# Reading a nanobody interface, swap by swap

The target is a nuclear transport factor 2 family protein from Rhodobacterales, possibly a single domain of it.

Target sequence: MTHPLPAPIAGYIEEDNAGGDTARWFAEDAEVRDEGSTHEGREAIATWKRAAHAAYDYRSAVTGVEPGAAEGQLIVTCHVTGSFPGGEVMLRYRFTLDDGLIARLEIAP

Starting nanobody, numbered sequentially along the chain: EVQLVESGGGLVQTGDSLRLSCAASGSLSSFDVSAWFRQAPGKQRELVARVRLGGVADYADFAKVRFTISRDTAKQTVYLQMSSLRPEDTAVYYCAVFRSFSVYWGQGTQVTVSS

Predicted complex (target, then binder):
């Protein structure tokens, strides 16, 4: 069952694919957690996004949306194409929303 | 988790060469991309060069002729060889490695190029 994609998540993905301002979709004190790193605040998140684009030249397509375990939490699966081994990767994004903005994003393969 | 330690920065003159090193605490072959970025005062952090698994290297336009990225898998070290340095190359240079969007940064090494 496909869950609707809330506006801040849809906006984030659209801006990310366009190379635009993705940080505005996050709360001021939001965090992005990857495998061993946490990017806290809009400035760090913007730096992370620019770095990721520089490293991978990637584009994301949403392939699934599921509710997460907690209220305000969604799991979004993306097919990401770019400079990855094999040219592509499937990533799971766990978004936590608060007051219409992304408060946390956790990324796992 | 990996830790990255940059070294080799310093104050040099226009036209000089400089080699930056980035020692990794783990295997570089476990990461998709190894890269050097730089950040000048008041500017955004920008890619200088990247090398992918398989050895393919890509460069920013300003670096294509003057800089070479390489890695030594025996020493788990990423290098940036810089030549013909100019004042506009003055920046903190950061080593980075990437795995599935996860990025690990070094603390940076200052390069200052005097005219």
């Amino acid at each position: 069952m496909t869950h609707p994609l809330p506006a801040p998540i849809a906006g984030y993905i659209e801006e990310d694919n366009a190379g635009g301002d993705t940080a505005r979709w996050f709360a001021e004190d939001a965090e992005v957690r990857d495998e061993g790193s946490t990017h806290e605040g809009r400035e760090a998140i913007a730096t992370w996004k620019r770095a990721a684009h520089a490293a991978y030249d990637y584009r994301s397509a949403v392939t699934g949306v599921e509710p997460g375990a907690a209220e305000g939490q969604l799991i979004v699966t993306c097919h990401v194409t770019g400079s990855f081994p094999g040219g592509e990767v499937m990533l799971r994004y766990r978004f936590t929303l608060d007051d219409g903005l992304i408060a946390r994003l956790e990324i796992a393969p | 988790e990996v830790q990255l330690v940059e070294s080799g920065g310093g104050l040099v003159q226009t036209g000089d060469s400089l080699r930056l090193s980035c020692a990794a605490s783990g295997s570089l072959s476990s990461f998709d991309v190894s890269a050097w970025f730089r950040q000048a005062p008041g500017k955004q952090r920008e890619l200088v060069a990247r090398v992918r698994l398989g050895g393919v290297a890509d460069y920013a336009d300003f670096a294509k002729v003057r800089f070479t990225i390489s890695r030594d898998t025996a020493k788990q070290t990423v290098y940036l060889q810089m030549s013909s340095l100019r004042p506009e190359d003055t920046a903190v240079y950061y080593c980075a490695v990437f795995r599935s969007f996860s990025v690990y940064w070094g603390q940076g090494t200052q390069v200052t190029v005097s005219s």

Every structure and binding effect here is a model's prediction, not an experimental finding.

## 1. What does R50V do in CDR2?

Prediction: Binding is weaker than for the starting design, our parent. The binder's Arg50 forms a salt bridge with target Asp57 and hydrogen-bonds to Ser83 and the backbone of Ala54 and Ala55. Valine is short and nonpolar, and only grazes Ala54, so it probably offers too little in exchange.

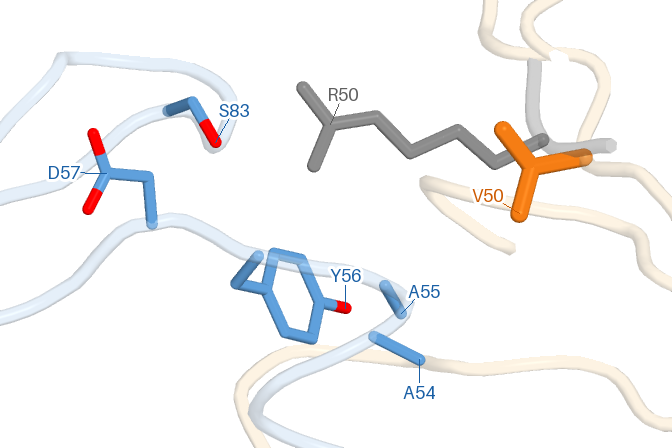
R50V near target Ala54, Ala55, Asp57 and Ser83, with the old side chain gray, the new one orange and target residues blue. The close-ups each come from a single predicted structure, whose polar contacts are dashed; the text follows the consensus of the predictions, so the two can differ.

## 2. How does S102Q fare in CDR3?

Prediction: It comes out behind the parent. The binder's Ser102 lies against target Asp34 and Glu35, hydrogen-bonding to the latter's backbone. The longer glutamine rests on target Ser37 instead, and binder Ser100 loses its backbone bond to target Tyr56. Contacts gained elsewhere apparently do not compensate.

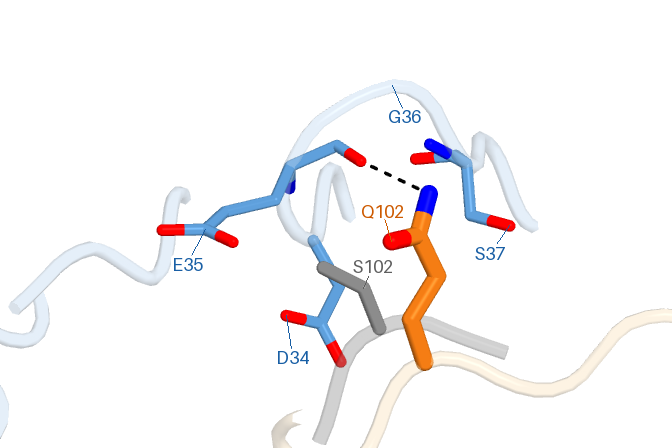
S102Q with target Asp34, Glu35 and Ser37.

## 3. What about R50T?

Prediction: The swap is harmful. Like valine, threonine merely brushes target Ala54, and its hydroxyl recovers none of arginine's hydrogen bonds. Binder Arg99 also loses its salt bridge to target Glu35. Both small replacements seem to lack the reach this position needs.

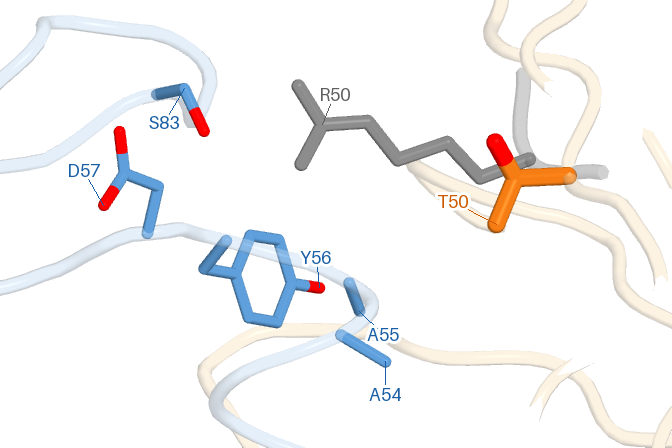
R50T with target Ala54, Ala55, Asp57 and Ser83.

## 4. What happens with F98Y in CDR3?

Prediction: The complex is strongly destabilized, and the model cannot place the binder reliably. In the parent, Phe98 sits against the target's helical Ala51 and Ala55 and neighboring Tyr56. Tyrosine adds only a hydroxyl, which may be hard to accommodate in this largely nonpolar spot.

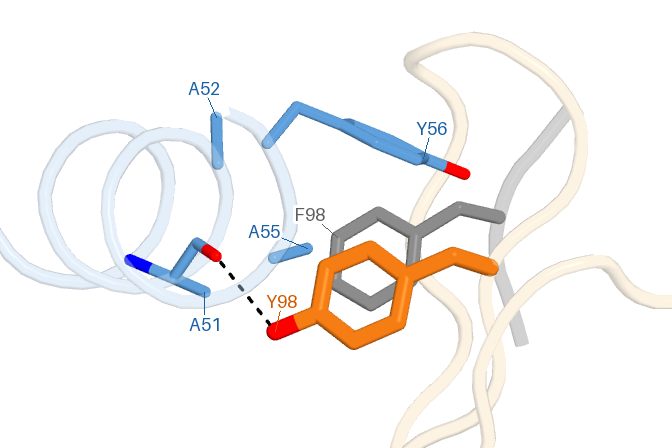
F98Y with target Ala51, Ala55 and Tyr56.

## 5. How do D32P and R99Y fare together?

Prediction: The pair falls far behind, with no dependable binding arrangement. Binder Asp32, in CDR1, hydrogen-bonds to target Tyr56 and touches Pro85, while CDR3's Arg99 pairs with target Glu35. Proline cannot make that hydrogen bond, nor tyrosine that salt bridge. Either loss could be responsible.

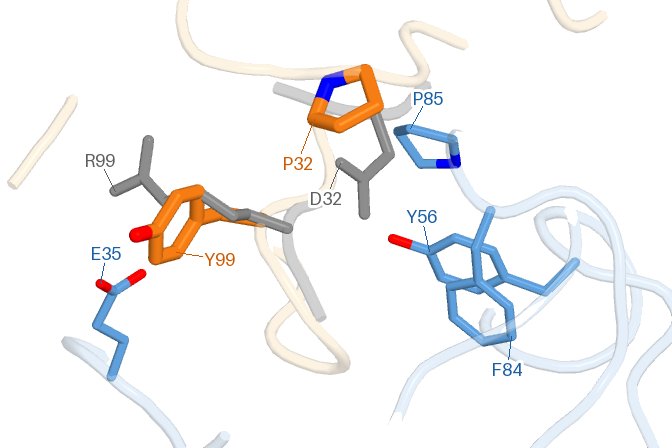
D32P and R99Y laid onto the parent's pose, with target Glu35, Tyr56 and Pro85.

## 6. What comes of combining R50I and F98L?

Prediction: Binding is stronger, and this design becomes the parent. Binder Ile50 gives up arginine's polar bonds but settles against target Ala54, which valine and threonine hardly reached. Leu98 keeps phenylalanine's contacts with target Ala51 and Tyr56, though not Ala55.

Elsewhere, the binder's framework Gln44 and Arg45 gain hydrogen bonds to the target's own Arg50, and binder Arg52 gains one to the backbone of target Ala55. Aliphatic side chains may suit this alanine-rich helix, but neither swap is tested alone, so the credit goes to the pair.

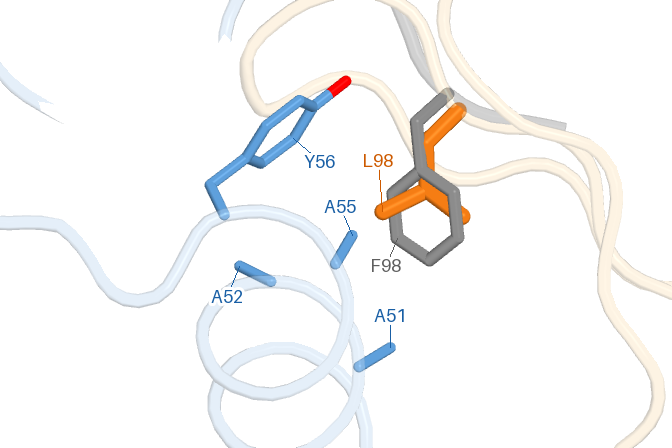
F98L with target Ala51, Ala55 and Tyr56.

## 7. What does D32S do in CDR1?

Prediction: It is very harmful. Serine keeps the hydrogen bond to target Tyr56 and the contact with Pro85, but no longer nestles against Tyr56. Binder Leu98 loses its contacts with target Ala51 and Tyr56, and Arg99 loses its salt bridge. Aspartate may therefore help position CDR3, beyond making its own bond.

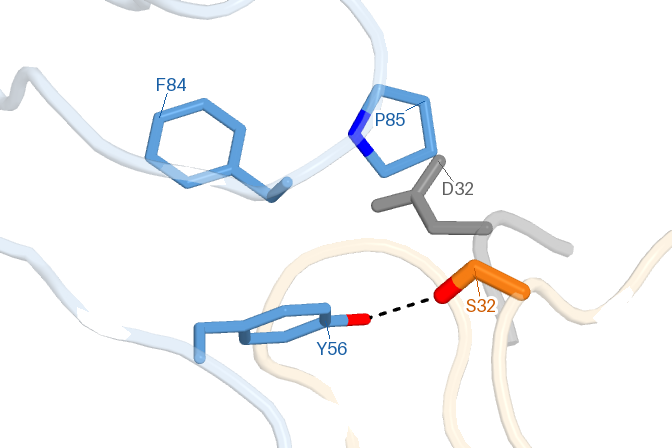
D32S with target Tyr56, Phe84 and Pro85.

## 8. How does R52Y play out in CDR2?

Prediction: The design lands well behind the parent. Tyrosine preserves arginine's hydrogen bond to the backbone of target Ala55, so the local contacts do not explain the drop. Farther away, binder Phe101 gains target Tyr56 but loses its packing against Trp48 and Ala52, hinting at a shift in how CDR3 sits.

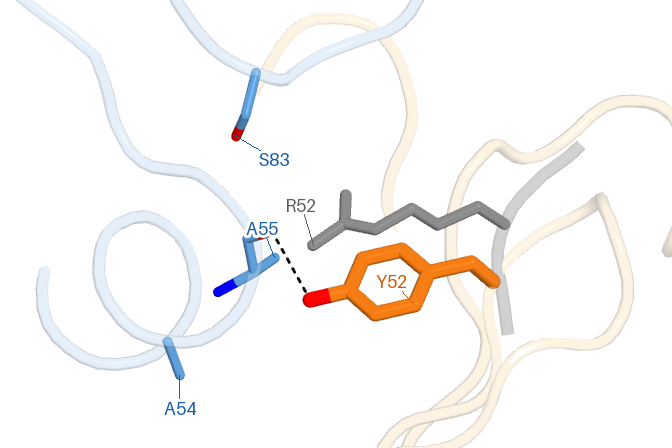
R52Y with target Ala54, Ala55 and Ser83.

## 9. What is the effect of S102L?

Prediction: It stabilizes the complex and is carried into the new parent. Binder Ser102 had a hydrogen bond to target Glu35. Leucine instead lies along Asp34 and Glu35, and its backbone bonds to Asp34, on a target strand. Acidic residues have nonpolar carbons too, and leucine plausibly covers them while staying where glutamine did not.

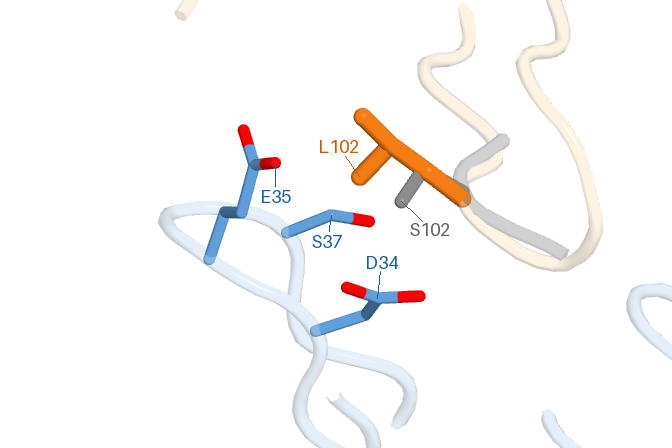
S102L with target Asp34, Glu35 and Ser37.

## 10. What do R52N and V103I do together?

Prediction: Binding is much weaker, and the binder's placement becomes uncertain. In the parent, Arg52 reaches the backbone of target Ala55, while CDR3's Val103 touches target Trp48 and makes a backbone bond to Ser37. Asparagine may be too short or isoleucine too bulky; this design cannot separate the two.

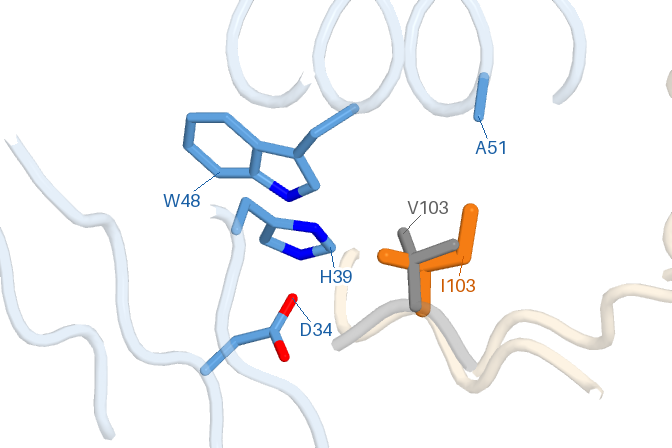
V103I with target Asp34, His39, Trp48 and Ala51.

## 11. And R52L with L102S?

Prediction: This pair is strongly destabilizing. Binder Leu52 cannot make arginine's side-chain hydrogen bond and finds no lasting partner. Ser102 still touches target Asp34 and Glu35 but lacks the backbone bond to Asp34, and binder Phe101 slips from target Trp48 and Ala52. Since L102S undoes a helpful swap, both changes probably contribute.

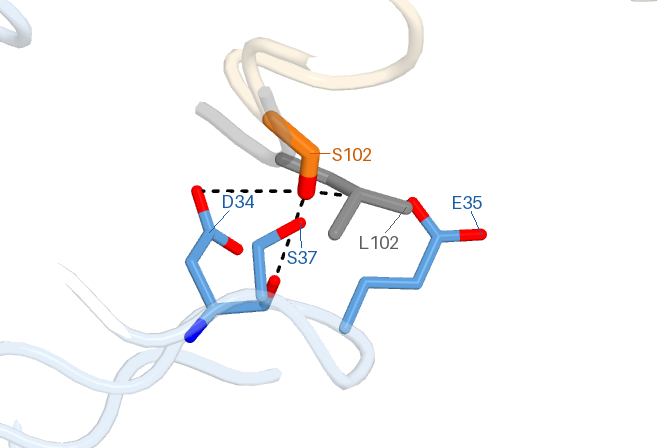
L102S with target Asp34, Glu35 and Ser37.

## 12. How does CDR3 respond to S100A and L102Y?

Prediction: The design comes out far behind. Binder Ala100 keeps the backbone bond to target Tyr56 and adds contact with Phe84. Tyr102 reaches past target Asp34 and Glu35 to Ile107, but loses its backbone bond to Asp34. Binder Phe101 meanwhile parts from Ile107 and Trp48. The new ring may crowd its neighbor, though neither swap is isolated.

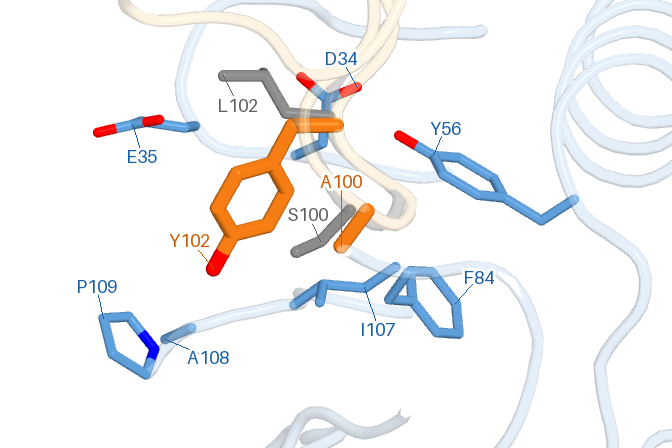
S100A and L102Y with target Asp34, Glu35, Tyr56, Phe84 and Ile107.

## 13. What does S100L do?

Prediction: The swap is helpful, making this design the parent. Binder Leu100 retains serine's backbone bond to target Tyr56 and adds side-chain contact with the rings of Tyr56 and Phe84. Binder Leu98 also gains a backbone bond to Tyr56. A medium-sized hydrophobic group likely covers these aromatic loop residues without disturbing the main chain's grip.

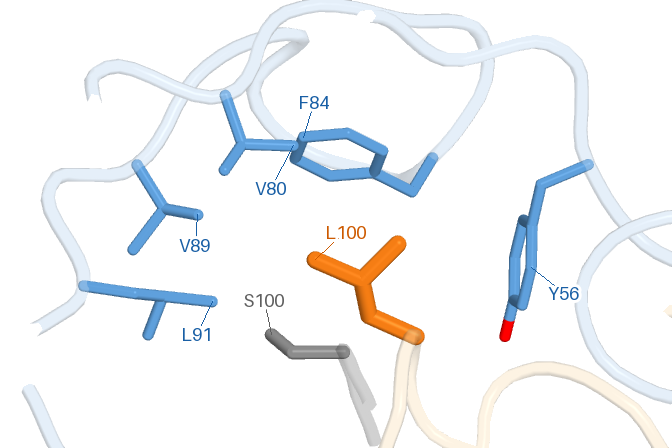
S100L with target Tyr56, Phe84 and Leu91.

## 14. What follows from R52I plus L102H?

Prediction: Binding is far weaker. Binder Ile52 loses the bond to target Ala55 and holds no consistent contact. His102 stays against target Asp34 and Glu35, without leucine's backbone bond. Binder Phe37 and Ile50 also lose touch with target Ala54 and Ala55, respectively, suggesting a looser hold on the helix. Either swap could be the cause.

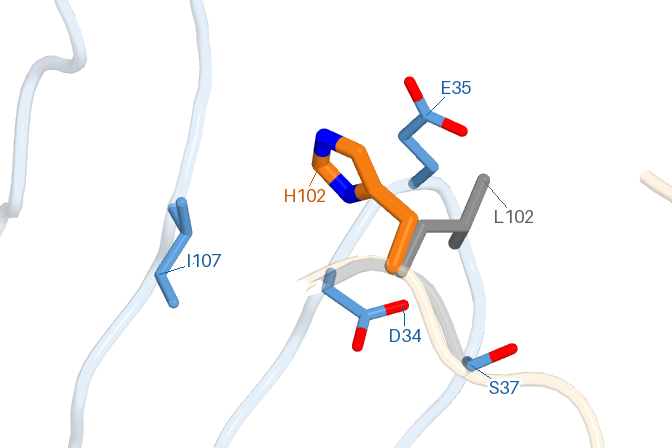
L102H with target Asp34, Glu35 and Ser37.

## 15. What does F101A change in CDR3?

Prediction: It does major harm. The binder's Phe101 fills a hydrophobic pocket lined by target Trp48, Ala52, Tyr58, Val80, Leu91 and Ile107. Alanine keeps the backbone bond to Trp48, but its methyl group reaches only Ile107. The vacated pocket is the likely cost, which marks the ring as an anchor.

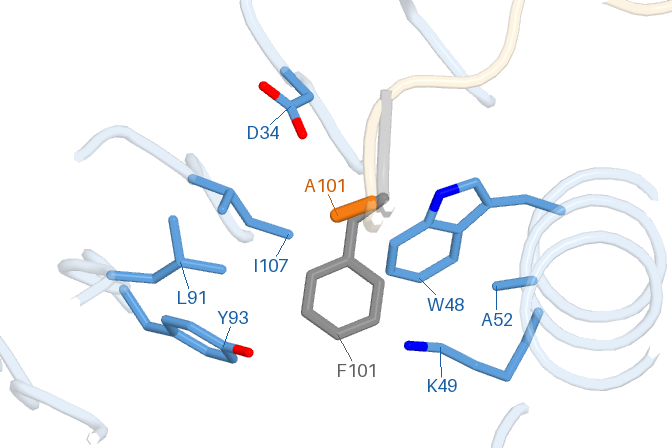
F101A with target Trp48, Ala52, Leu91 and Ile107.

## 16. How does L98R fare?

Prediction: The complex is greatly destabilized, and no trustworthy pose emerges. Binder Leu98 rests against target Ala51 and Tyr56 and bonds to Tyr56 through its backbone. Arginine would bring a long, charged group there. Together with F98Y, this suggests the site poorly tolerates large side chains with polar tips.

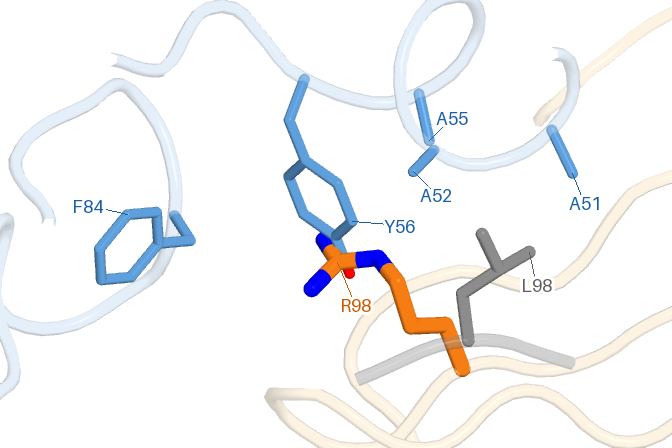
L98R laid onto the parent's pose, with target Ala51, Ala55 and Tyr56.

## 17. What about L100W with Y104S?

Prediction: The pair trails the parent by a wide margin. Binder Trp100 keeps its backbone bond to target Tyr56 and its Phe84 contact, but trades packing against Tyr56 for Val89, Leu91 and Pro109. Binder Tyr104 covered target Gly36 and Ser37, whereas serine only skims Ser37. Binder Leu98 and Leu102 lose their backbone bonds too. Tryptophan's bulk, the missing tyrosine ring or both may be responsible.

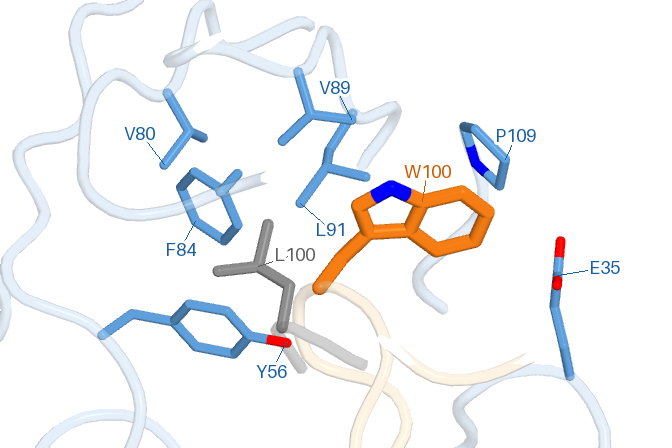
L100W with target Tyr56, Phe84, Val89, Leu91 and Pro109.

## What the target wants from a binder

Design 13 is the best overall, carrying R50I, F98L, S100L and S102L. Its modelled interface is confident, and its predicted binding is much stronger than the starting design's.

Final sequence: EVQLVESGGGLVQTGDSLRLSCAASGSLSSFDVSAWFRQAPGKQRELVAIVRLGGVADYADFAKVRFTISRDTAKQTVYLQMSSLRPEDTAVYYCAVLRLFLVYWGQGTQVTVSS

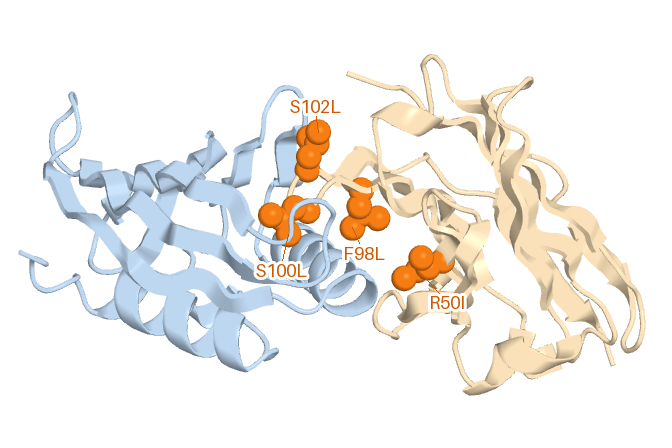
The whole final complex, with the target pale blue, the binder pale orange and side chains that differ from the start as orange spheres.

The predictions favor a hydrophobic CDR3 built around Phe101, whose ring fills the pocket between the target's helix and strands. They favor leucine nearby: at binder position 100 against target Tyr56 and Phe84, and at 102 along target Asp34 and Glu35. Backbone hydrogen bonds from this loop to target Asp34, Ser37, Trp48 and Tyr56 complete the grip. Against the alanine-rich helix, binder Ile50 and Leu98 are favored as a pair.

Around that core, the predictions favor keeping binder Asp32 beside target Tyr56 and binder Arg52 at the backbone of target Ala55. Binder Arg99, paired with target Glu35, and binder Val103 and Tyr104 also look worth retaining, though they were only changed alongside other swaps.

The predictions argue against shrinking Phe101, or putting valine or threonine at binder position 50, tyrosine or arginine at 98, or glutamine at 102. Rings at 100 and 102 are suspect too, on evidence from paired swaps only.